# Fitting a minibinder to a P-II protein

How do you cover an oily patch when charged residues crowd its edges? Nonpolar side chains gain from being buried, while charged ones pay for leaving water unless they find a partner. That is the problem at this site on a nitrogen regulatory protein of the P-II family, from Pseudomonadota.

Target sequence: MNAIAQRLLTIVCESVLEPFLEEELPKLGVHGYTITDARGLGSHGRRSGAWRKEGNIRVEILCDEALAEVIVTHLRAEYERDYGLLIFSAPVQVHSA

Starting minibinder, 91 residues: MKKIEELFKELEELFSEFKVIFSEDSIEELEEKVFEKIDKGHYDEVEEALRNLNKNVGDDFNSYSENGKKVARKVFKVILKLIAEVRRLAR

Backbone model:
């Protein structure tokens, strides 16, 4: 078995944040990520109308725990107060090289 | 309100720097409508207008020159701050 243990870090946020994520993630050391369009309803209801049915994205990053911590800390400090932002991670086995 | 006025001034300066991106006339008109809607408490309409501007800039981003892209990134930042300030007013 050649799987590599990493974390899948998932960021669900408003699409207006996309240009900033694309600029900032490489600076934090992220070299690969996937962005998809997303829509839905947050279970918290949210700090408000910050969460919209449309105009959201989901960003997925495979990274180690240390990098995940750096990313989470940065994004929460910069965006959590004023924008729709949901971040979670899970351990995964990476089966490709 | 002062923060929003400052942000629109910054937006207007960015538009004047690179007219190729947008019509200058539209920023003054946008500002006027935004303040009118704020006075009426129509915060959702303000946010929608700002998101539309963001989308228009984003749709054309890859076609801009290197300098145009630098201006567009500053425009995105101002728009993001405007959305945040409108949400603070709506609370």

The target's V16, L17, P19, F20 and Y83 supply the nonpolar surface, flanked by acidic E14, E18, E23, E24 and D82 and basic R52 and R81. The binder faces them with its third and fourth helices.

The structures and binding effects here all come from computation, and however reasonable they look, none has been measured. Each trial makes its swaps on the baseline, the best design so far.

## R51K/L80F

What comes of a different cation and a bigger hydrophobe? R51K/L80F brings a large predicted loss. In the baseline, binder R51 forms a salt bridge with target E14, while L80 nestles among the target's V16, L17, F20 and Y83. The variant cannot be placed reliably, so its contacts are unknown.

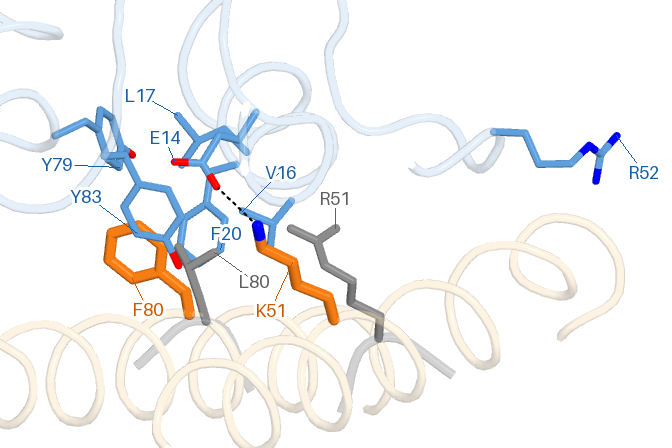
R51K/L80F near target E14, V16, L17, F20 and Y83, with old side chains gray, new ones orange and target residues blue. In every panel, a dashed line is a polar contact in that particular model; the discussion ignores those that don't recur across predictions.

## E48A/L80F/R87V

How does phenylalanine fare alongside two lost charges? Predicted affinity falls with E48A/L80F/R87V, and the pose is uncertain. Binder E48 has no stable partner, but R87 pairs with target E14 and hydrogen-bonds to the backbone of target D82. Valine can do neither.

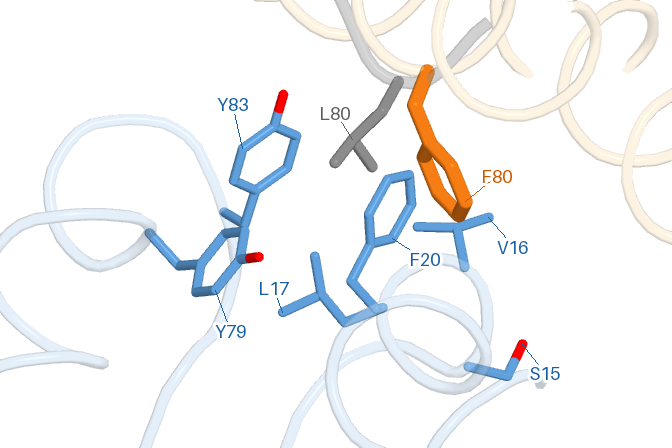
L80F, overlaid on the earlier pose, near target V16, L17, F20 and Y83.

## E48D/R51E/R87V

What if the binder turns more acidic? E48D/R51E/R87V is predicted to be very harmful. No dependable pose emerges, but both arginines that pair with target E14 are gone, and an acid at binder position 51 might repel it.

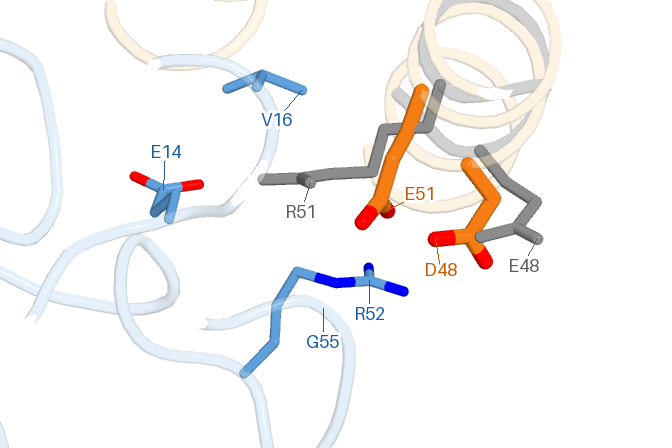
R51E and E48D, overlaid on the earlier pose, near target E14, V16 and R52.

## G58K/K77R

Does it matter if one cation is added and another enlarged? G58K/K77R gives a predicted gain and becomes the baseline. Where binder G58 had no lasting contact, lysine bridges to target E18. R77 keeps the old lysine's contact with target F20 and adds a salt bridge to target E24. Binder R91 also picks up target D82. Pairing these outlying acids probably helps, though the swaps' shares cannot be separated.

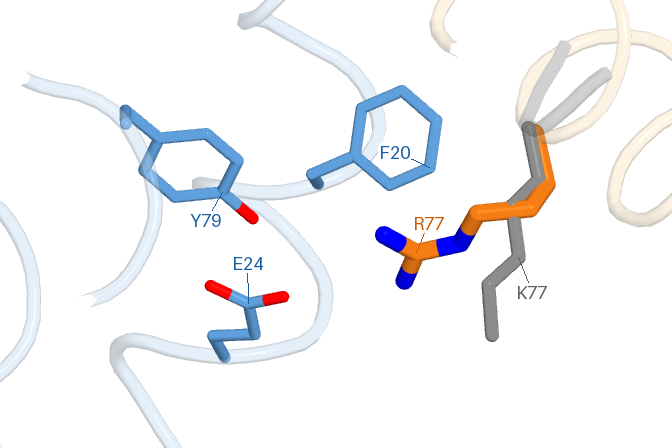
K77R beside target F20, E24 and Y79.

## R88E/R91Q

What happens when two arginines leave the binder's tail? Predicted affinity drops sharply with R88E/R91Q. Both arginines bridged to target D82, and their replacements hold no steady contact. Those bridges apparently outweigh the cost of sitting near the target's positive R81.

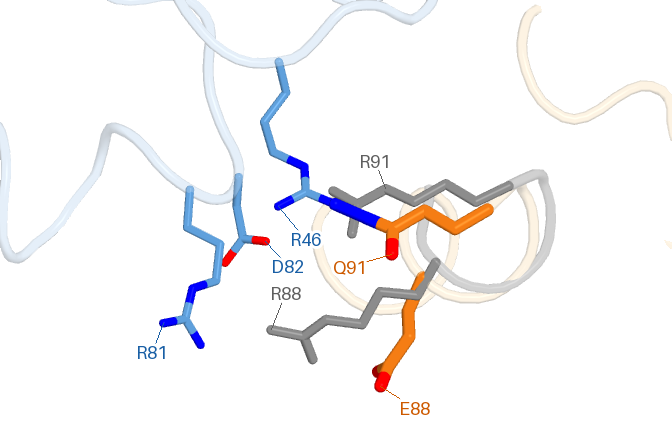
R88E and R91Q near target R81 and D82.

## L80F/R88E

How does the aromatic combine with that charge reversal? L80F/R88E is expected to hurt badly. Binder F80 still meets target L17, F20 and Y83, but trades V16 for Y79, while E88 gives up the bridge to target D82. Either change could be responsible.

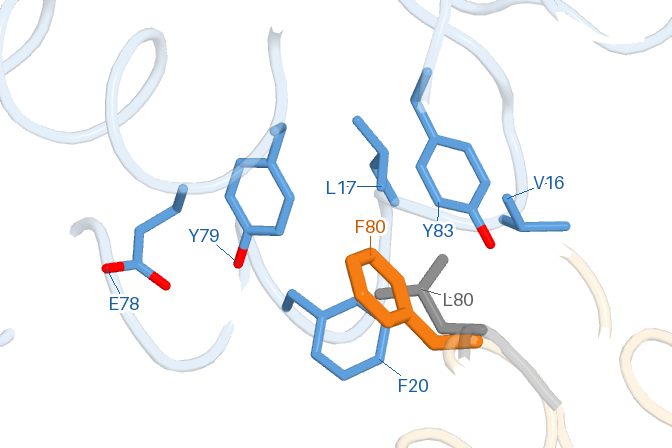
L80F among target V16, L17, F20, Y79 and Y83.

## D44A/R87S

Can small side chains replace two charged ones? The result for D44A/R87S is a large predicted loss, with no trustworthy pose. Binder D44 has no regular partner, so the likelier cause is serine, which lacks the reach and charge that R87 brings to target E14.

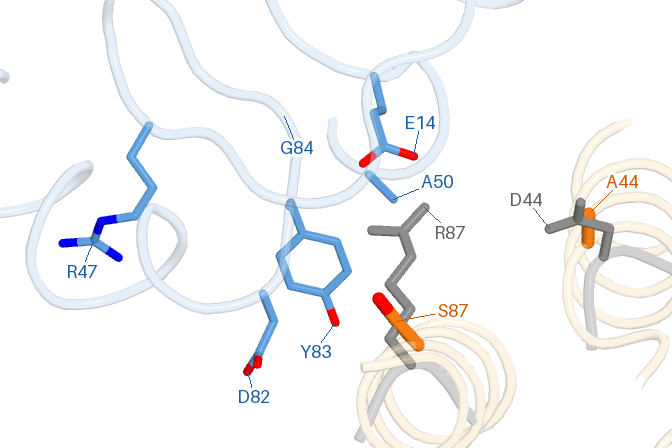
R87S and D44A, with target E14, A50 and D82.

## E47M/L80R

What about exchanging polar and nonpolar character at two positions? E47M/L80R is predicted to do substantial harm. Binder E47 makes no consistent contact in this baseline, whereas L80 lies in the oily patch, where a charge could be costly to bury. The unresolved pose leaves that an inference.

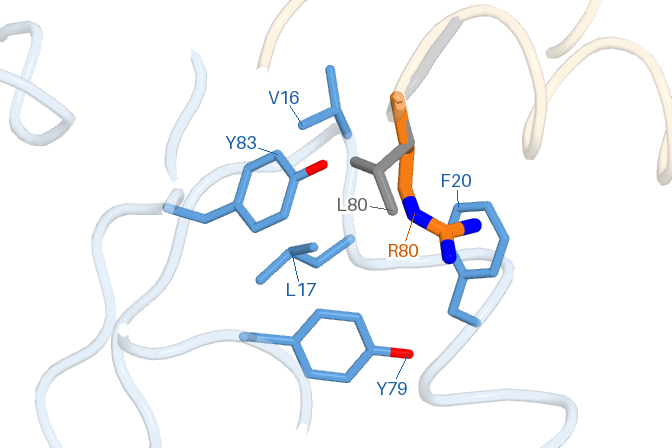
L80R, overlaid on the earlier pose, near target V16, L17, F20 and Y83.

## R51H/R87Y

Can polar rings stand in for arginines? With R51H/R87Y, predicted affinity falls steeply and the placement is unclear. Tyrosine is neutral and histidine mostly so, which presumably leaves target E14 without either of its salt bridges.

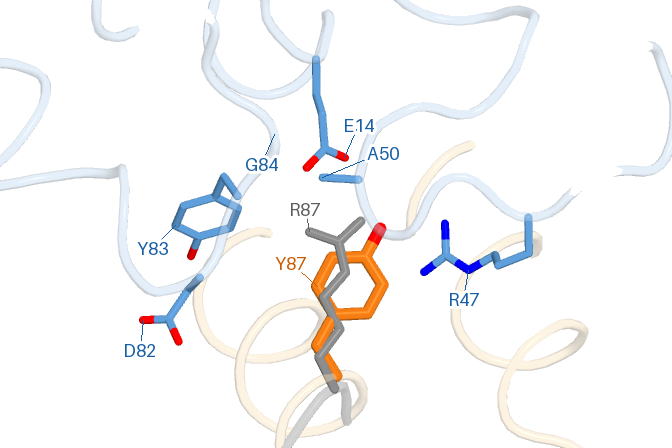
R87Y, overlaid on the earlier pose, near target E14, A50 and D82.

## E47R/L80Y

What do a reversed charge and a tyrosine bring? E47R/L80Y produces a large predicted loss and no reliable pose. Tyrosine may fit the target's V16 and L17 less well than leucine does, and binder R47 could repel target R52.

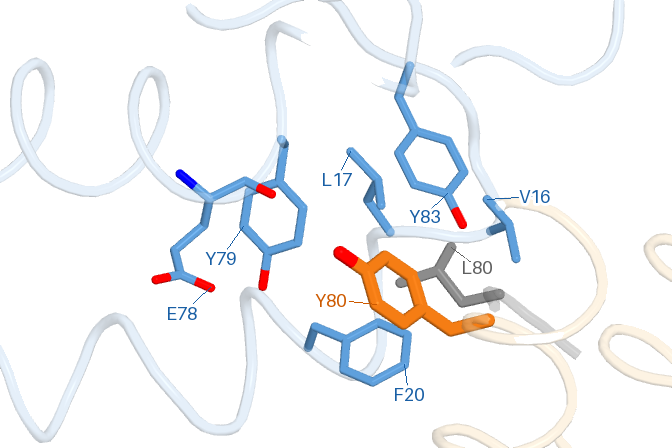
L80Y near target V16, L17, F20, Y79 and Y83.

## E47D/R88H

How do two shorter polar side chains perform? E47D/R88H is predicted to be helpful, and both swaps carry forward. Unlike the glutamate, binder D47 forms a salt bridge with target R52. H88 exchanges its bridge to target D82 for a hydrogen bond and avoids the like-charge encounter with target R81. Elsewhere, binder N54 comes against target V16 and binder R51 lets go of target E14, so that bridge seems dispensable.

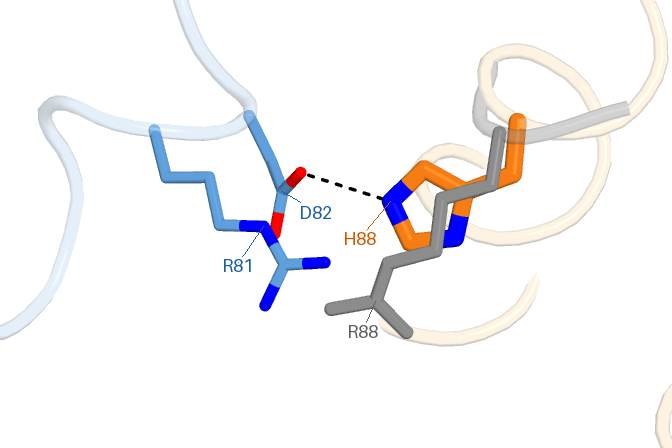
R88H beside target R81 and D82.

## N54S/L80R

What follows from serine and arginine at the nonpolar patch? N54S/L80R is expected to hurt. Binder S54 only grazes target V16. R80 keeps target F20 and Y83 and hydrogen-bonds to Y79, but loses V16 and L17. The new polar contact seems a poor exchange for that nonpolar cover.

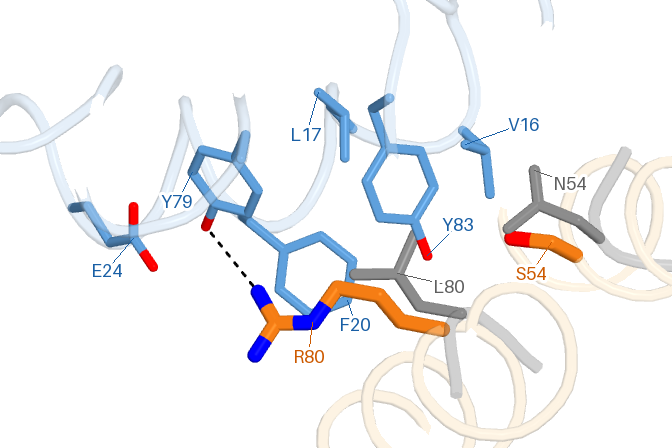
L80R and N54S near target V16, L17, F20, Y79 and Y83.

## L80I/R87N

What about leucine's isomer, together with an amide? Predicted affinity plunges with L80I/R87N, and the pose is indeterminate. Isoleucine branches closer to the backbone and may fit differently, while asparagine cannot form a salt bridge with target E14. The effect of isoleucine alone remains unknown.

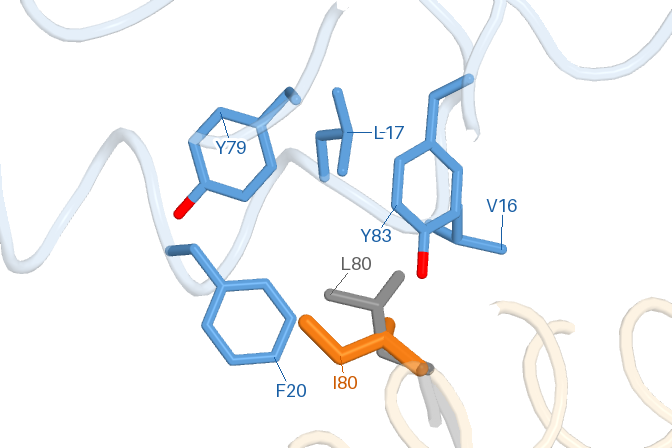
L80I among target V16, L17, F20 and Y83.

## E13K/N54F/H88R

How does a new ring fare with two added cations? E13K/N54F/H88R yields a predicted gain and is the new baseline. Binder N54 touched only target V16, whereas F54 spreads across V16, P19 and F20, a plausible source of the improvement. R88 regains its bridge to target D82 and rests against target R81. Binder position 13, on the first helix, has no steady contact before or after. No variant isolates any of the three.

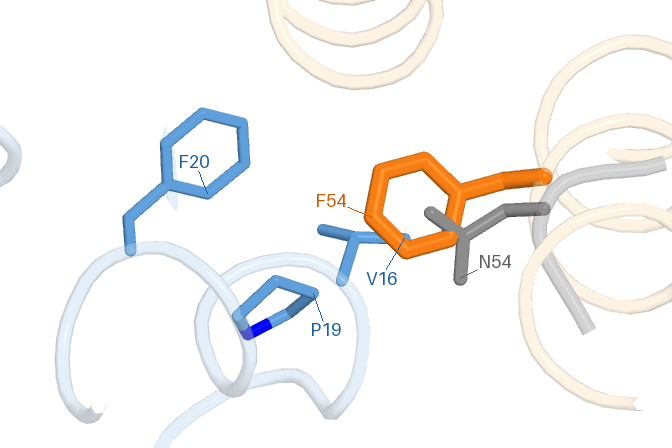
N54F against target V16, P19 and F20.

## F18N/D59E/F76L

What if two phenylalanines go and an acid lengthens? F18N/D59E/F76L is predicted to be harmless but no better, so the baseline stays. Binder positions 18 and 59 have no persistent target partners either way. L76 keeps target P19 but loses F20, perhaps tolerably because binder F54, R77 and L80 also cover it.

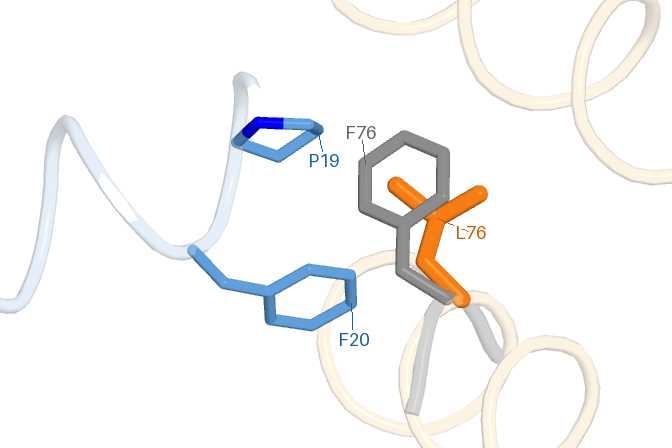
F76L beside target P19 and F20.

## R87Y/R88Y

Can neighboring tyrosines do the arginines' work? R87Y/R88Y comes with a large predicted loss. Binder Y87 leaves target E14 and D82 for the target's R46, R47 and S48. Y88 hydrogen-bonds to target D82, but the salt bridges from binder positions 88 and 91 vanish. Although binder R51 regains target E14, the neutral contacts apparently cannot make up for the lost ion pairs.

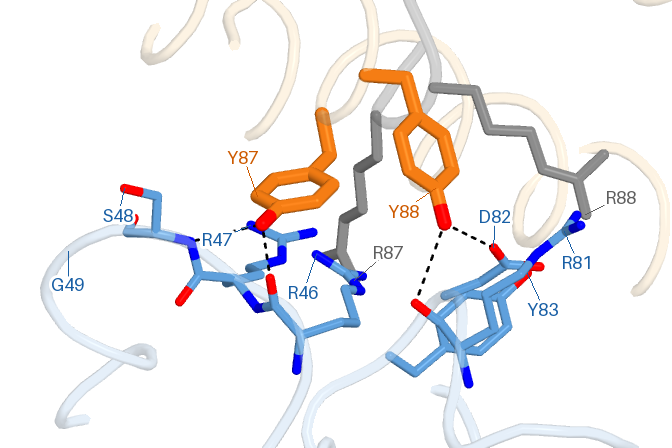
R87Y and R88Y near target R46, R47, S48, R81 and D82.

## R87K/A90G

Is lysine equivalent to arginine, with a glycine added nearby? Predicted affinity falls with R87K/A90G. Binder K87 still bridges to target E14, but its hydrogen bond moves from the backbone of target D82 to that of A50. This suggests that arginine's forked tip matters beyond its charge. Binder position 90 has no steady contact, though glycine could also loosen the helix end.

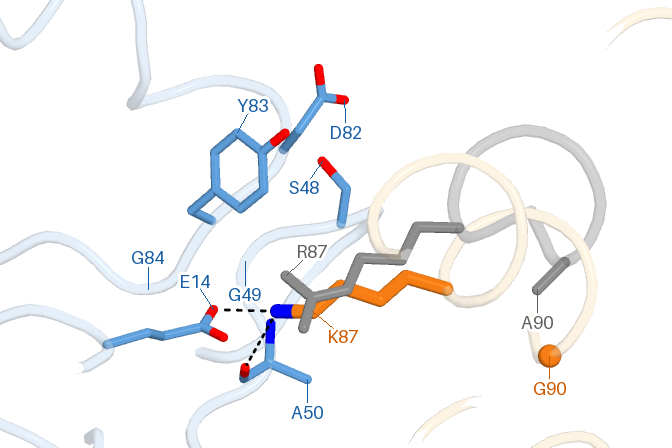
R87K and A90G, with target E14, A50 and D82.

## The resulting design

The best design comes from the E13K/N54F/H88R trial. It differs from the start by E13K/E47D/N54F/G58K/K77R, with position 88 back at arginine. It has a confidently modelled interface and a large predicted gain overall.

Final sequence: MKKIEELFKELEKLFSEFKVIFSEDSIEELEEKVFEKIDKGHYDEVDEALRNLFKNVKDDFNSYSENGKKVARKVFRVILKLIAEVRRLAR

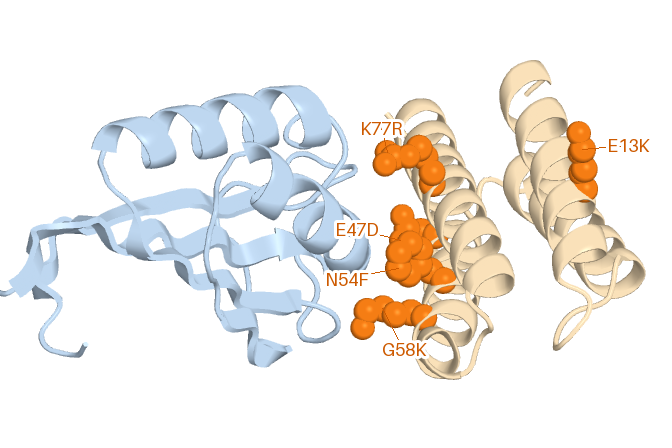
The final complex, with the target pale blue, the binder pale orange and side chains that differ from the start as orange spheres.

## What this target wants

The predictions favor a nonpolar center on the binder: leucine at 80 against target V16, L17, F20 and Y83, and phenylalanine at 54 over V16, P19 and F20. Binder position 76 appears to accept phenylalanine or leucine.

Around that center, they favor matched charges. Binder R87 links target E14 to the backbone of D82, while R88 and R91 pair with D82's side chain, although histidine also serves at 88. Binder D47 meets target R52, K58 meets E18, and R77 meets E24 or, in the final model, E23.

The predictions argue against an acid at binder position 88 and against replacing L80, R87 or, less clearly, R51. Every variant that does so has lower predicted affinity, but each carries other swaps too, so these preferences are inferred from the pattern across trials.